An arginine, long and positively charged, stands near the start of a helix in the target, a DUF4252 domain-containing protein from Mucilaginibacter. The binder is a 90-residue minibinder. All structures and binding outcomes here come from computation, not measurement.

Target sequence: MITIKTSIAFLCLAFSATLMFTGCNTPTPDSGTIPYDERNASKHVISVRKAAQLTAGYRLGKMKLIRQLGGSDYLDQNFNLPDAELFNRDAIALLLNQKGTKGVRIYLGQDDKGLIRLVLVGVDDKGNDITNSEGSTPDGAVKSAMVLEAGQRCPTMCSATGPIK

Starting design: SDEEVLINILKFFEKVAEKYPKDDKQRAEGEEILEIVSEAFEVVENDDDDDEEEAEEFYEKHIEALMEEALDLFGVEIEIDEDGNPYVVN

Backbone model:
Amino acid sequence: MITIKTSIAFLCLAFSATLMFTGCNTPTPDSGTIPYDERNASKHVISVRKAAQLTAGYRLGKMKLIRQLGGSDYLDQNFNLPDAELFNRDAIALLLNQKGTKGVRIYLGQDDKGLIRLVLVGVDDKGNDITNSEGSTPDGAVKSAMVLEAGQRCPTMCSATGPIK
Amino acid sequence: SDEEVLINILKFFEKVAEKYPKDDKQRAEGEEILEIVSEAFEVVENDDDDDEEEAEEFYEKHIEALMEEALDLFGVEIEIDEDGNPYVVN
């Protein structure tokens, strides 16, 4: 019997429905948090071990690709593949807080030095990139949405610790 | 076990790479492959939260990867005998 021996007022909160009302206080986002739905987020969660396996596979694949290219310097000179890029917390928050954002799409792009870069774009509830912000500028022009680039590349700026490389 | 097979093939792959001179590009590449796989293997072995199914996936994938790399990089075709020991067939 899981009947709480509390005042009758708390018994009116019924076993399951009452537990849902213990969250009547919507969590106030503290400095540095963004509200999220745990069940929806959990679809993307993997173990650190699985992540390390994925990144090891990528590094092995890059070595094989260089070999398939006959040891040429094409990847180094014309199509430079990073292992990772870092985006600071405020940039990510800015993107996620953009009106209508339900997700993030990460594009692979290339700059004029042949470096492969990451471009992060907010995505709406229809799965489309958000490239225009809502509303207008004072002069009536369409305002461009926020997109992110300029991630810090690894190499050479990599995590000093941990198994994900 | 696949864990034991992976350990055996890592050791065998190292021996194959060591037949090349220390300044050889193929040896350096083989040593990098060994480092990548060994580092990931240490994560699997040291994690008390290991999902045994994930660990088994890791072992199988990297056994196959090392056999492929031995062939692609060094021209050595490896097979695994009934006792889990690697041997050369060419």

## E68L and D72N

Do E68L and D72N reduce predicted binding to the target? Yes, they reduce it. Both changes remove a negative charge from binder helix 3. Neither the starting design nor this variant can be placed reliably on the target, so contacts offer no explanation. The starting design remains the working design.

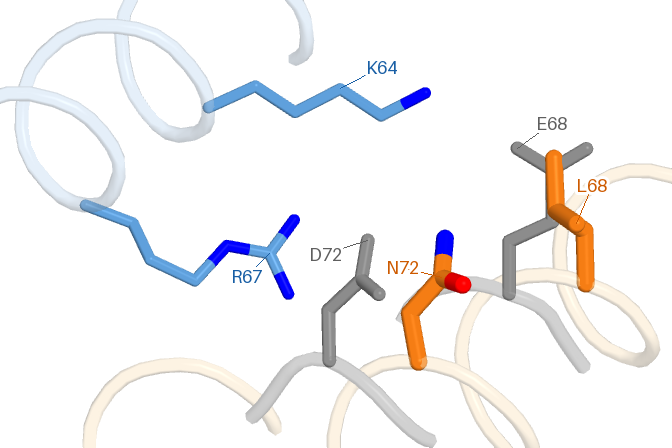
Binder changes E68L and D72N, with old side chains in gray, new ones in orange and target K64 and R67 in blue. Throughout, dashed lines are the polar contacts of just the one model drawn; the text follows the consensus of the predictions, so the two can differ.

## E54H, F58Y and D72Y

What do E54H, F58Y and D72Y do to the modelled strength of the complex? They weaken it. Helix 3 trades two acids for rings and gains a hydroxyl at position 58. The binder's placement is still uncertain, leaving the cause open, and the variant is dropped.

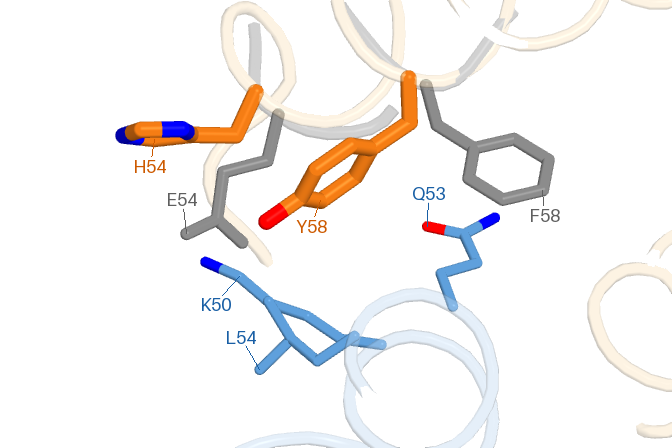
E54H and F58Y near target K50, Q53 and L54, with the old binder laid onto the new pose.

## D47S and K61F

Is the variant with D47S and K61F predicted to bind less or more avidly than the working design? More avidly, and both changes are kept. The binder now takes a defined position, with F61 of helix 3 against target Q53 and G57, while its loop residue S47 makes no lasting contact. Glycine leaves room for a ring, and losing a lysine may help beside this basic helix, though neither change is tested alone.

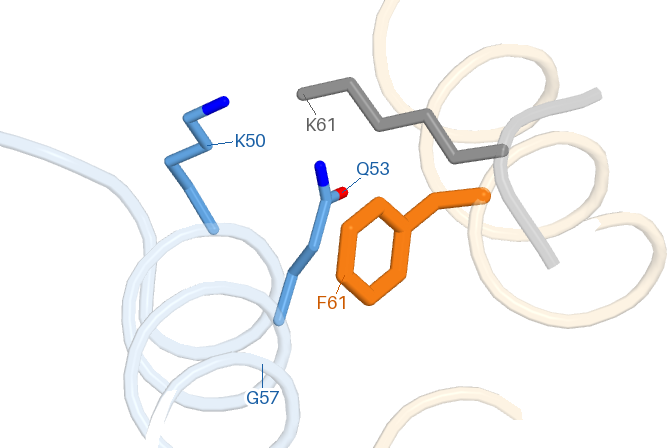
K61F beside target K50, Q53 and G57.

## A40V, V43I and E68R

Do A40V, V43I and E68R reduce predicted binding? Yes, greatly, and they are discarded. In the working design, A40 of helix 2 grazes target A56, V43 rests on target P163, and E68 forms a salt bridge with target K64. The variant has no reliable placement. Arginine facing lysine plausibly causes repulsion, but the added bulk on helix 2 could also matter.

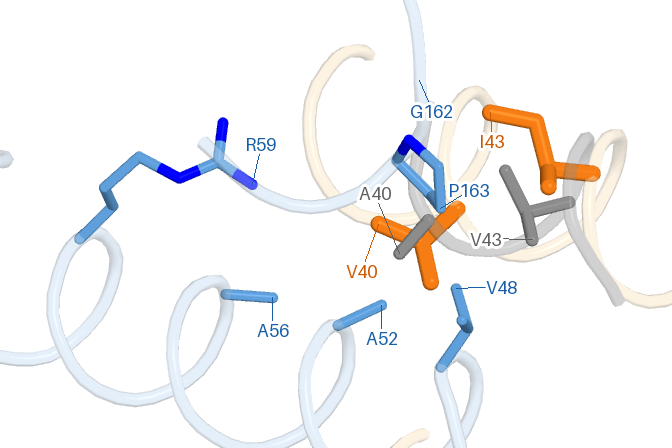
A40V and V43I among target A52, A56, R59 and P163.

## E68D and E69Q

What do E68D and E69Q do to the computed strength of the complex? They strengthen it greatly and join the working design. On helix 3, the shorter D68 preserves the salt bridge to target K64. Q69 replaces a salt bridge to target R67 with hydrogen bonds to R67 and the backbone of target L60, whose carbonyl could accept a bond from an amide but not a carboxylate.

Binder D72 also gains packing against target K64, a salt bridge to R67 and a hydrogen bond to Q68, suggesting that this whole stretch sits better.

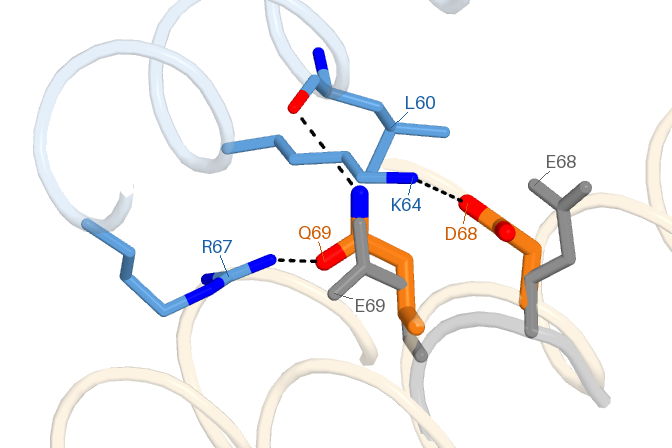
E68D and E69Q opposite target L60, K64 and R67.

## D2N and E29D

With D2N and E29D, is the binder expected to hold the target less or more avidly? About equally, so the working design stays. Position 2, in helix 1, has no stable partner either way. On helix 2, D29 still touches target M63 but loses the glutamate's packing and salt bridge with target R67, which therefore seem dispensable.

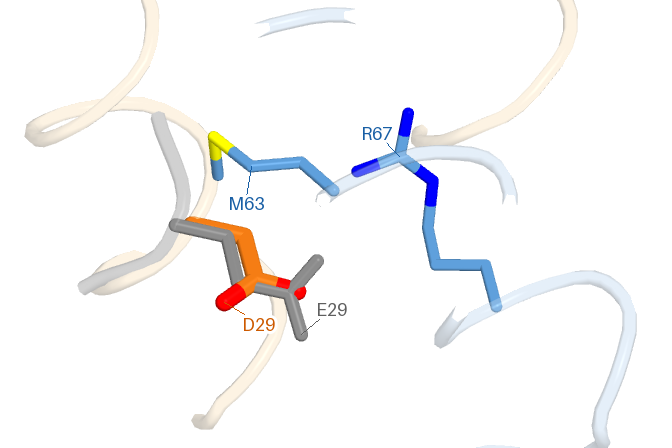
E29D beside target M63 and R67.

## V44I and F58Q

Do V44I and F58Q reduce modelled binding? Yes, sharply, and neither is kept. Binder V44 lies against target R49, and F58 against target R49 and Q53, whereas the variant cannot be positioned with confidence. Replacing a broad ring with a polar amide may remove useful packing, although its effect cannot be separated from that of V44I.

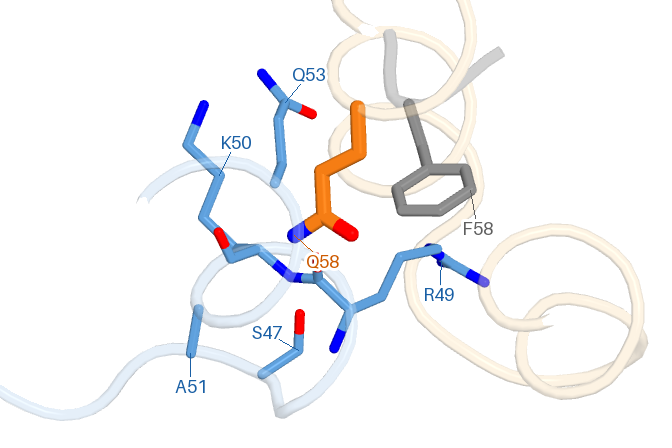
F58Q near target R49, K50 and Q53, with the variant laid onto the earlier design's pose.

## E32F and I33F

What do E32F and I33F do to the predicted strength of the complex? They weaken it severely and are dropped. On helix 2, E32 contacts target M63, and I33 contacts both L60 and M63. With the phenylalanines, no dependable arrangement emerges. This patch is hydrophobic, but two neighboring rings may be more than it can fit.

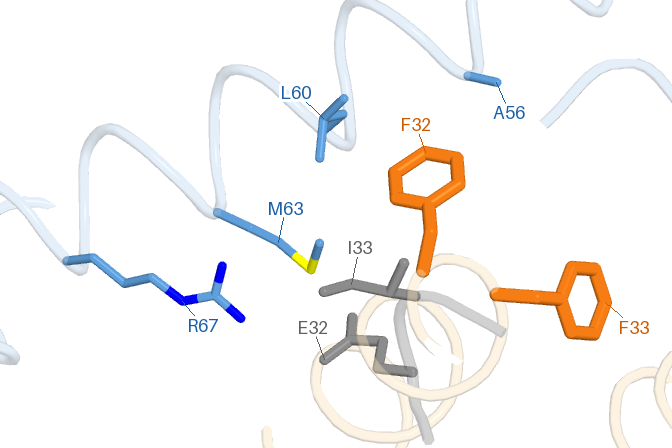
E32F and I33F facing target A56, L60, M63 and R67.

## E57D and L73I

Is the variant with E57D and L73I predicted to bind less or more avidly? Far less avidly, so it is set aside. On helix 3, E57 forms a salt bridge with target K50, while D57 only brushes target Q53. I73 rests on target R67 as leucine does, but binder D72 loses its hydrogen bond to target Q68. Shorter reach at 57 and altered branching at 73 may both contribute.

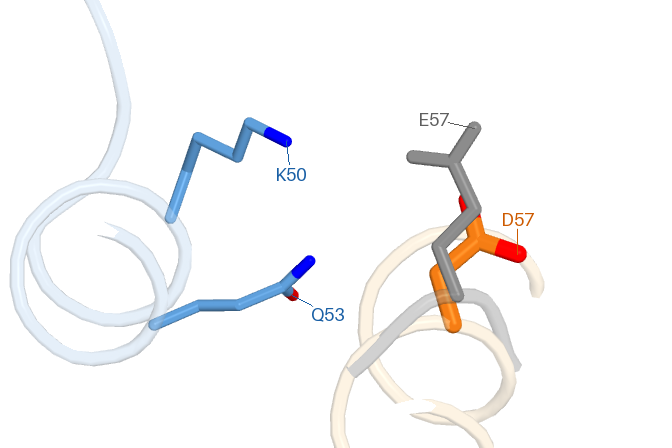
E57D beside target K50 and Q53.

## F61K and N85E

Do F61K and N85E reduce computed binding? Yes, and the working design stands. Lysine at 61 scarcely reaches target Q53, where the ring covers Q53 and G57, and binder F58 loses contact with target R49. Position 85, on a strand, has no consistent contact before or after, so the missing ring is the likelier cause.

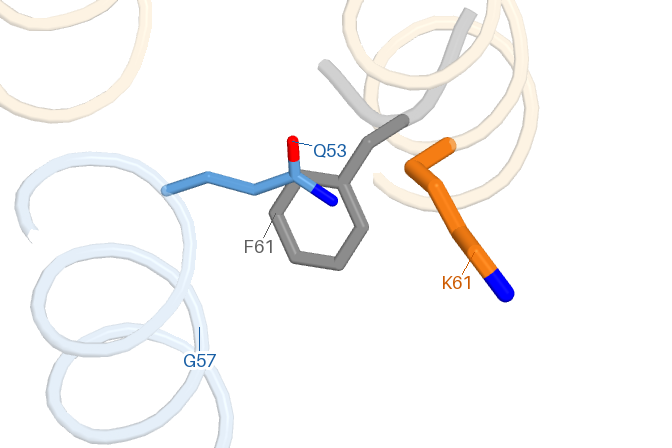
F61K opposite target Q53 and G57.

## E29D and F61E

What do E29D and F61E do to the modelled strength of the complex? They weaken it greatly and are not kept. D29 again loses target R67, and E61 trades the ring's packing for a hydrogen bond to target Q53. Binder F58 leaves target R49, although binder V37 and D68 gain packing on target L60 and K64, respectively. Since E29D is tolerated alongside D2N, suspicion falls on F61E.

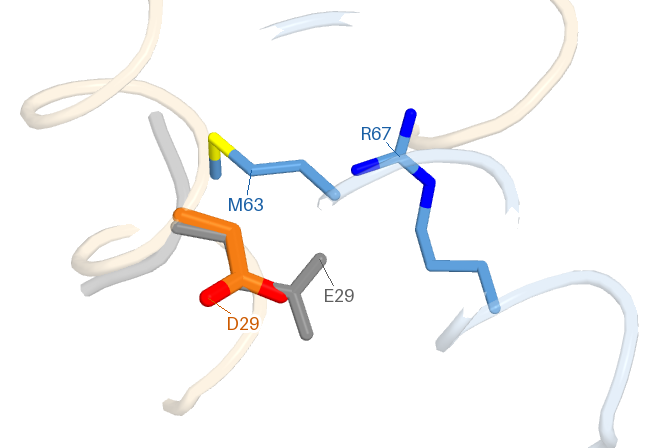
E29D with target M63 and R67.

## A40V, V44F and H62S

With A40V, V44F and H62S, is predicted binding less or more avid? More avid, and all three are carried forward. On helix 2, V40 settles against target A52 and Q53, whereas alanine only skims P163, and F44 keeps the contact with target R49 using a larger surface. On helix 3, S62 gives up the histidine's contact with target Q53.

Binder F58 loses target R49 and F61 loses target Q53, while D68 gains packing on target K64. Fuller packing by helix 2 may outweigh the losses, but no single change can take the credit.

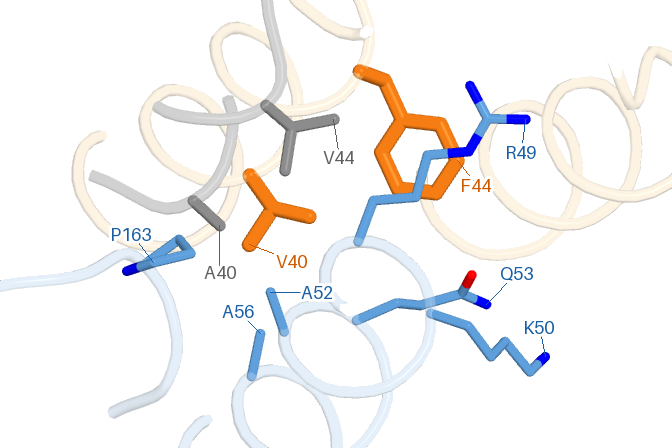
A40V and V44F among target R49, A52, Q53 and P163.

## D49R, Q69K and D72E

Do D49R, Q69K and D72E reduce expected binding? Yes, drastically, and they are rejected. The binder's loop residue D49 forms a salt bridge with target R49, while Q69 and D72 between them engage target L60, K64, R67 and Q68. The variant has no trustworthy placement. Two new positive charges facing arginines probably hurt, and the longer acid at 72 may too.

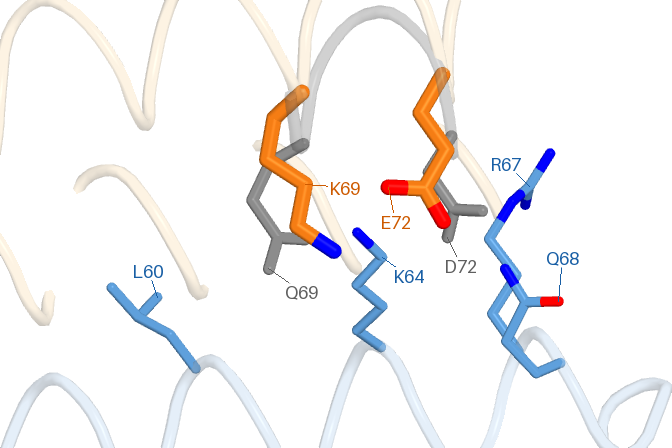
Q69K and D72E near target L60, K64, R67 and Q68.

## E32R and E54D

What do E32R and E54D do to the computed strength of the complex? They weaken it, so neither stays. R32 still touches target M63 but brings a positive charge close to target R59. D54 retains a hydrogen bond to target S47 but loses the salt bridge to target R49 and the packing against R49 and K50. Repulsion and lost reach are both plausible causes.

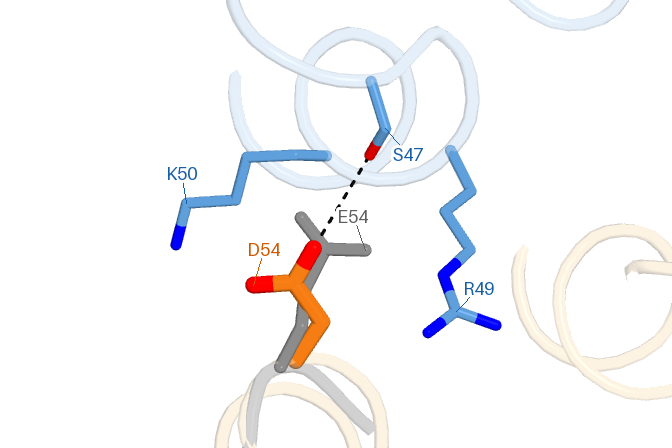
E54D beside target S47, R49 and K50.

## E29D, D49T and D68R

Is the variant with E29D, D49T and D68R predicted to bind less or more avidly? Less avidly, and it is dropped. D29 loses the salt bridge to target R67, T49 offers target R49 a hydrogen bond in place of a salt bridge, and R68 sets a like charge beside target K64. Binder F61 regains target Q53, apparently too little to offset the poorer charge match.

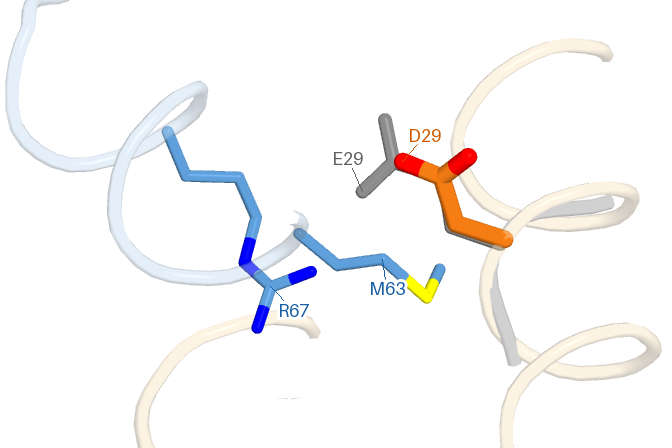
E29D next to target M63 and R67.

## What this target wants

The best design carries A40V, V44F, D47S, K61F, H62S, E68D and E69Q. It is predicted to bind far better than the start, with a confidently modelled interface.

Final design: SDEEVLINILKFFEKVAEKYPKDDKQRAEGEEILEIVSEVFEVFENSDDDDEEEAEEFYEFSIEALMDQALDLFGVEIEIDEDGNPYVVN

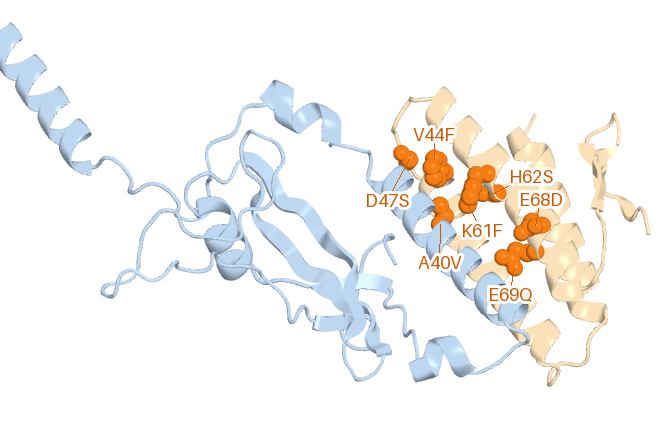
The whole final complex, with the target in pale blue, the binder in pale orange and side chains that differ from the start as orange spheres.

The predictions favor a nonpolar middle bordered by acids. On binder helix 2, I33, I36, V40, V43 and F44 cover the target helix from R49 to M63, along with P163. Helix 3 adds the rings of F58 and F61 over target Q53 and G57.

At one end, binder D49 and E54 pair with target R49, and E57 with target K50, with glutamate's reach apparently preferred at 54 and 57. At the other, binder D68 and D72 pair with target K64 and R67, while the neutral amide of Q69 bonds to the target backbone.

Judging from changes made in combination, the predictions favor avoiding positive charges at binder positions 32, 49, 68 and 69, polar replacements for the rings at 58 and 61, and paired bulky rings at 32 and 33.